Q: The target is an excisionase-family DNA binding domain protein: MKKSTINNAYDQMFKDYPDILDVDQMSAMLGVSTKTGYKIINDGKILCIKVGRAYRIPKINVIKYLRISLCKW

The starting minibinder is: SEKEGEREIDRLVEAVARVMKREYKKARKRGDEEEEDKVLNEFIKKAARIMKRLQKKYGYENGFKQMRILLKMLEYIVND

Modelled complex:
Amino acid sequence: MKKSTINNAYDQMFKDYPDILDVDQMSAMLGVSTKTGYKIINDGKILCIKVGRAYRIPKINVIKYLRISLCKW
Amino acid sequence: SEKEGEREIDRLVEAVARVMKREYKKARKRGDEEEEDKVLNEFIKKAARIMKRLQKKYGYENGFKQMRILLKMLEYIVND
Repeated sequence: MKKSTINNAYDQMFKDYPDILDVDQMSAMLGVSTKTGYKIINDGKILCIKVGRAYRIPKINVIKYLRISLCKW
Repeated sequence: SEKEGEREIDRLVEAVARVMKREYKKARKRGDEEEEDKVLNEFIKKAARIMKRLQKKYGYENGFKQMRILLKMLEYIVND
């Protein structure tokens, strides 16, 4: 199965999410609580930046985390 | 309930996957790689639409579970 097909699957599933997420949006996307979302960020599992007190989380990095997690089964 | 929504998503996505597997096999027998890709992309679009509709109906979203089912069905479609 082509890499482009897998890329399209992730793109279509999450196309309604913005390119940059806050923790609430990331947590909703992953189906976890906001508390768990902060833990994932604080454990360094998803590359992002903090601007003031707000996290700015690239959607592509959340998708990378999903890919890693799903490959491990 | 959340579990009722998950089972309905699974059933509908699996039903679409069975249809797409038949179309995929036809394209593969003809050696039509463009049509093979079209069938897979059509499945992805239909499955994502089903999941989005049922997320609204049941108030449920889980990116891990939804991607797991989508990828599992893509492999089912391409494999004998």

Where do they meet?

A: Binder helices 2 and 3 lie against a mostly helical surface that includes the target's Ala9, Tyr10, Met13, Leu30 and Leu70. Every structure and binding outcome here is computed, not measured. Each design is compared with the parent sequence, meaning the best one so far.

Q: Does M67N make this binder stickier?

A: No, it is predicted to be far less sticky. Met67, on binder helix 3, nestles among target Ala9, Tyr10, Met13, Phe14 and Leu70. Asparagine yields no reliable bound structure, probably because it is too short and polar for this hydrophobic patch.

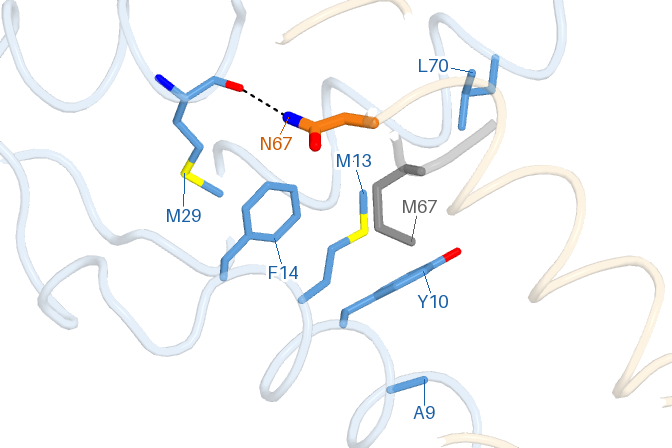
M67N beside target Ala9, Tyr10, Met13 and Phe14, with the old side chain gray, the new one orange and target residues blue. In every panel, a dashed line is a polar contact in that particular model; the text follows the consensus of the predictions, so the two can differ.

Q: Which way does binding move with F64N?

A: Neither way, by prediction. Binder Phe64 touches target Leu30, Tyr65, Leu66 and Ser69. Asparagine keeps the two leucines and takes over binder Gly63's backbone hydrogen bond to target Met29, while Gly63 switches to target Ala28. The ring seems dispensable.

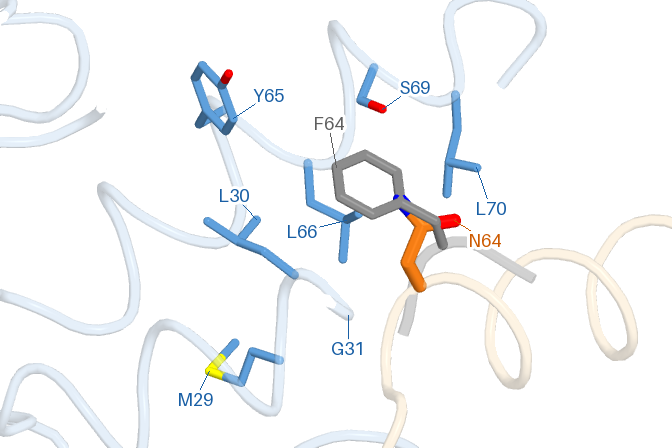
F64N with target Met29, Leu30, Tyr65 and Leu66.

Q: Should I expect E61L to leave binding intact?

A: Yes, modelled binding holds. Glu61, in a binder loop, hydrogen-bonds to target Tyr17. Leucine has no lasting contact, though binder Tyr60 now meets target Gly31. That hydrogen bond appears to add little.

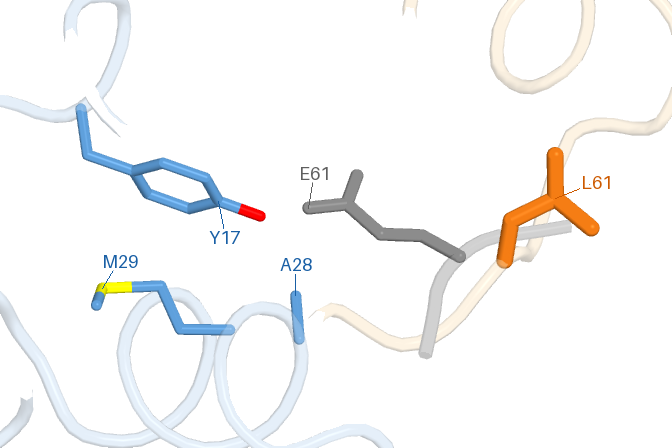
E61L with target Tyr17, Ala28 and Met29.

Q: Is L71Y enhancing, neutral or detrimental for affinity?

A: Neutral, as computed. Binder Leu71 only grazes target Ile6, Tyr10 and Leu70. Tyrosine settles against all three and hydrogen-bonds to that Tyr10, so extra contact need not mean a better design.

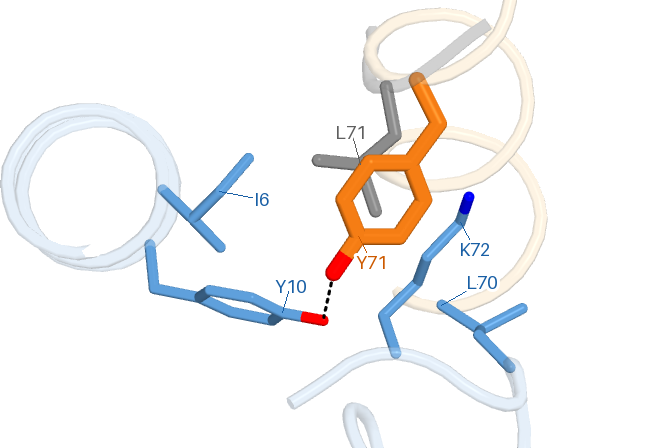
L71Y with target Ile6, Tyr10 and Leu70.

Q: Tell me if A48V compromises binding.

A: It doesn't; it strengthens predicted binding and joins the parent sequence. Ala48, on binder helix 2, touches target Gln12, and valine reaches target Met13 as well. Its two extra methyl groups probably cover more hydrophobic surface.

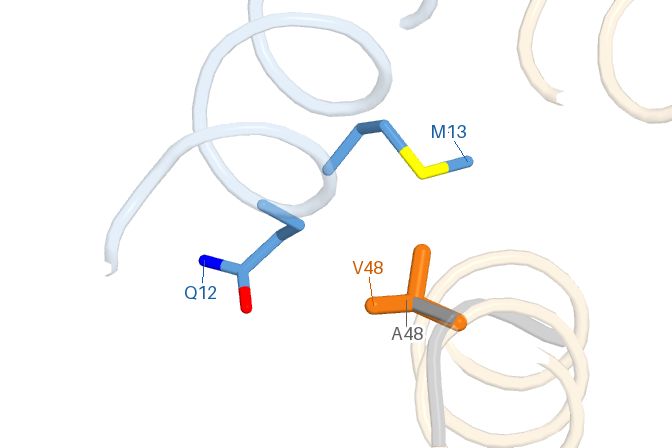
A48V with target Gln12 and Met13.

Q: What is the impact of L70D on binding strength?

A: Predicted strength drops sharply. The binder's Leu70 rests on target Ala9 and Met13, and with aspartate no convincing complex emerges. Burying a charge against these nonpolar side chains is likely costly.

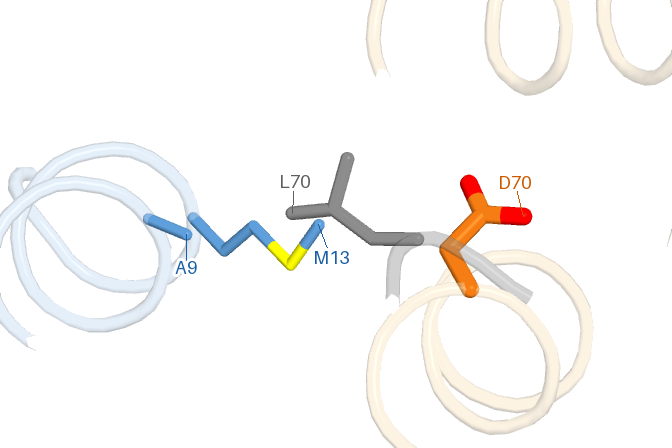
L70D with target Ala9 and Met13.

Q: Does L71W make the binder stickier?

A: No, much less sticky in the model. In the current parent sequence, Leu71 contacts target Tyr10 and Trp73. Tryptophan meets target Ile6 instead, and binder Leu70 loses target Ala9. Since tyrosine is tolerated in an earlier design, the larger double ring may be what disturbs the fit.

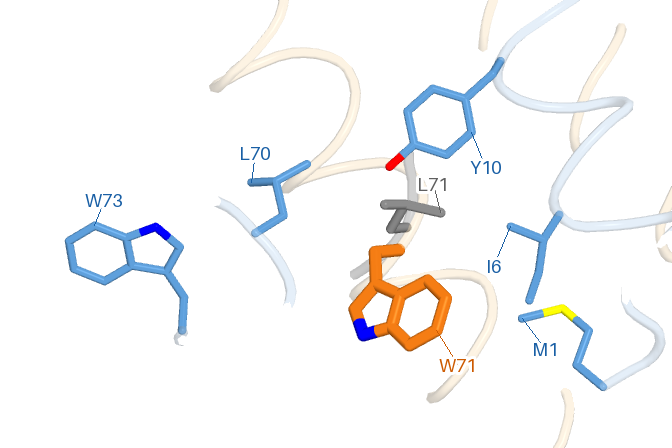
L71W with target Ile6, Tyr10 and Trp73.

Q: For G63N, what is the direction of any change?

A: No clear change is predicted. Binder Gly63's backbone hydrogen bond to target Met29 gives way to an asparagine that touches target Phe14 and hydrogen-bonds to target Tyr17. Binder Met67 gains a contact while Met51, Asn62 and Leu71 lose some, so the effects may cancel.

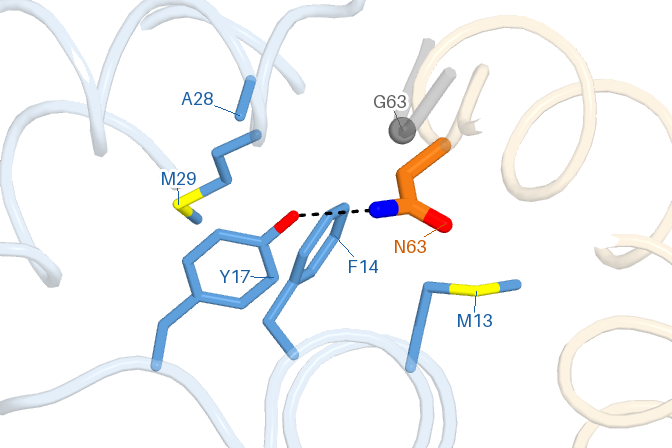
G63N with target Phe14, Tyr17 and Met29.

Q: Will E61T leave binding intact, or change it?

A: It is expected to stay intact. Binder Glu61 hydrogen-bonds to target Tyr17 and leans on target Ala28, whereas threonine merely brushes target Ala28 and Gly31. As with leucine, the glutamate seems easy to spare.

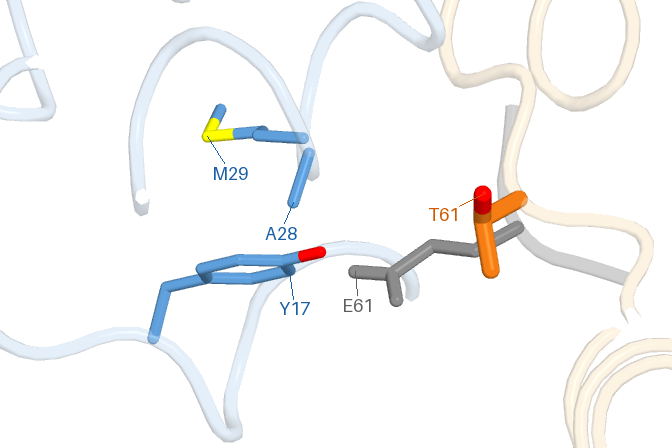
E61T with target Tyr17, Ala28 and Met29.

Q: How would you classify the effect of F64K on affinity?

A: Enhancing, by prediction, so it joins A48V in the parent sequence. Here binder Phe64 contacts target Leu66, Ser69 and Leu70. Lysine lies against target Leu30, Leu66 and Leu70 and makes a backbone hydrogen bond to target Met29, while binder Met67 gains target Leu70. A flexible chain may fit better than the ring. Asparagine makes the same backbone bond without benefit, so that bond alone is an unlikely explanation.

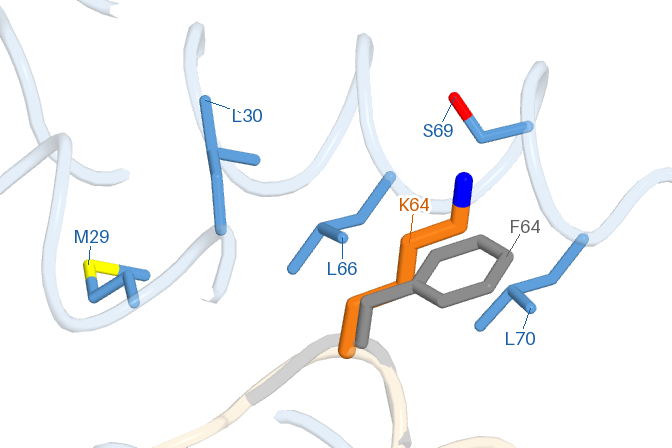
F64K with target Met29, Leu30, Leu66 and Leu70.

Q: Does Q66L compromise binding?

A: Yes, predicted binding is badly compromised. Binder Gln66 sits against target Met13, and the leucine variant cannot be placed reliably. Leucine would ordinarily suit a methionine neighbour, so the contacts don't explain this.

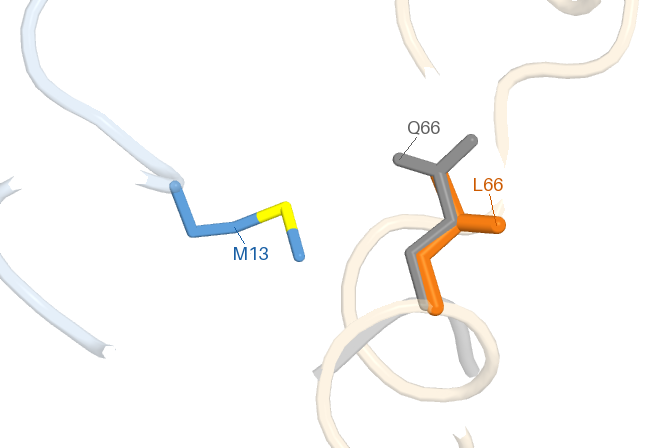
Q66L with target Met13, the variant laid onto the earlier design's pose.

Q: What do K26E and M67F together do to binding strength?

A: Computed strength falls steeply. Binder position 26, on helix 1, has no stable target contact either way. Phenylalanine at 67 keeps methionine's partners and adds target Phe14. Binder Lys52 gains a salt bridge to target Asp16, and binder Leu71 loses target Trp73. The rigid ring may fit poorly, or the charge reversal may unsettle the binder; their effects can't be separated.

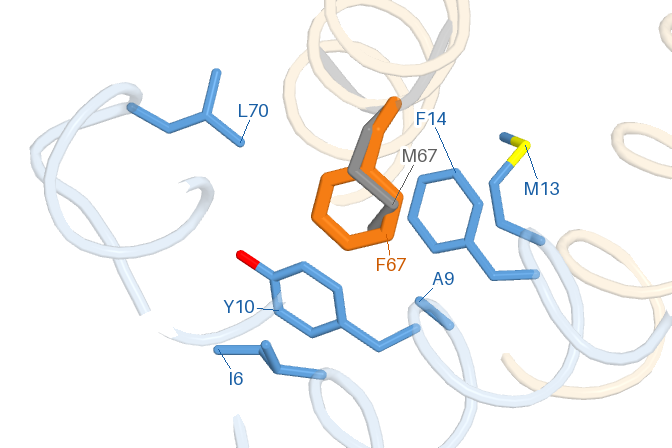
M67F with target Ala9, Tyr10, Met13 and Phe14.

Q: Is the binder stickier with L70F?

A: No, it is modelled as far less sticky. Binder Leu70 fits against target Ala9 and Met13, but phenylalanine gives no trustworthy arrangement. Taken with aspartate, this suggests the position needs leucine's size and shape as well as its hydrophobicity.

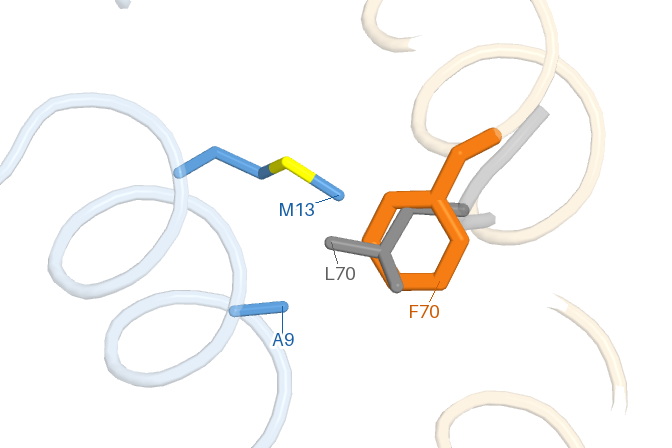
L70F with target Ala9 and Met13.

Q: In which direction does N62Y take binding?

A: Downward: predicted binding deteriorates greatly. Asn62, in the binder loop, touches target Gly31, while tyrosine finds no steady partner. Binder Glu61 also loses its hydrogen bond to target Tyr17, and binder Leu71 loses target Trp73. The bulky ring may reshape the loop and shift helix 3.

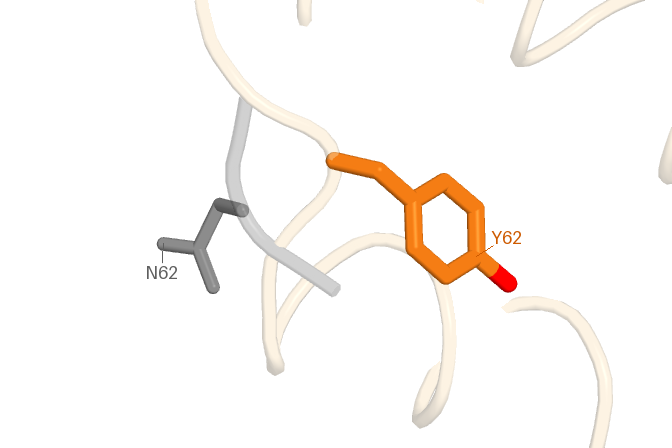
N62Y, with the old binder laid onto the new pose and no target residue near enough to draw.

Q: Should I expect D10E with Q66L to change binding?

A: Yes, for the better in the prediction, and both enter the parent sequence. Binder position 10, on helix 1, has no lasting target contact before or after, and leucine at 66 touches target Met13 as glutamine does. Binder Lys52 gains the salt bridge to target Asp16, while binder Glu61 loses its bond to target Tyr17. Q66L alone fares far worse, so D10E appears to matter in this pairing, though the contacts don't reveal how.

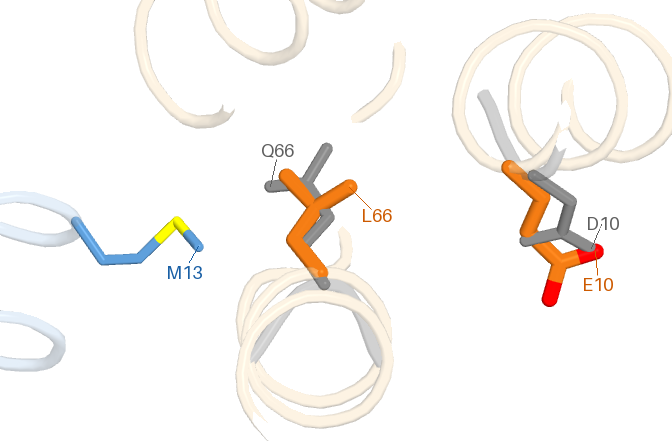
Q66L and D10E, with target Met13.

Q: Is K64A enhancing, neutral or detrimental?

A: Neutral for predicted affinity, so lysine stays. Alanine keeps the backbone bond to target Met29 and the contact with target Leu30, but gives up target Leu66 and Leu70; binder Met67 gains target Phe14. Neither lysine's charge nor its length seems essential.

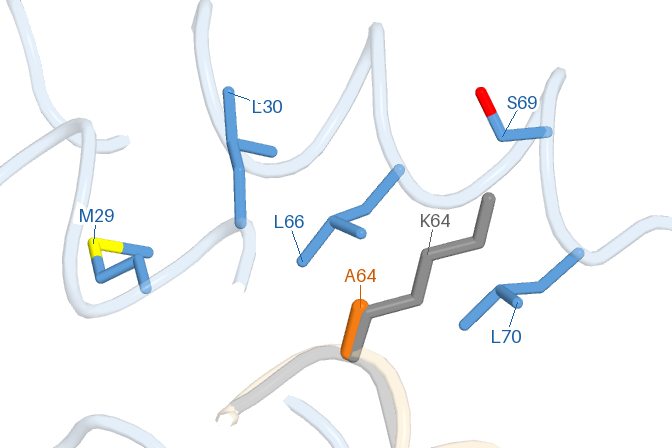
K64A with target Met29, Leu30, Leu66 and Leu70.

Q: Which design ranks best overall?

A: The one carrying D10E, A48V, F64K and Q66L. It is predicted to bind far better than the start, with a confidently modelled interface: SEKEGEREIERLVEAVARVMKREYKKARKRGDEEEEDKVLNEFIKKAVRIMKRLQKKYGYENGKKLMRILLKMLEYIVND

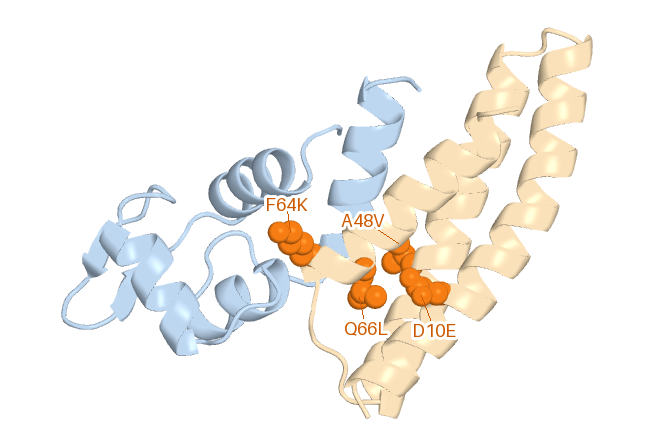
The final complex, with the target pale blue, the binder pale orange and side chains that differ from the start as orange spheres.

Q: What does this target want from a binder?

A: The predictions favor well-fitted aliphatic side chains over target Ala9, Tyr10 and Met13: methionine at binder position 67, leucine at 70 and valine at 48. Polar contacts flank them, with binder Asp37, Asn41 and Lys52 meeting target Lys2, Asn8 and Asp16, though no edit tests those.

Binder position 64 does well with lysine or alanine, its backbone bonded to target Met29. Position 71 accepts leucine or tyrosine, 61 and 63 tolerate the edits tried, and 62 is best left as asparagine.

The predictions argue against a short polar residue at 67, aspartate or phenylalanine at 70, tryptophan at 71 and tyrosine at 62. They also disfavor K26E paired with M67F, and favor leucine at 66 only alongside D10E.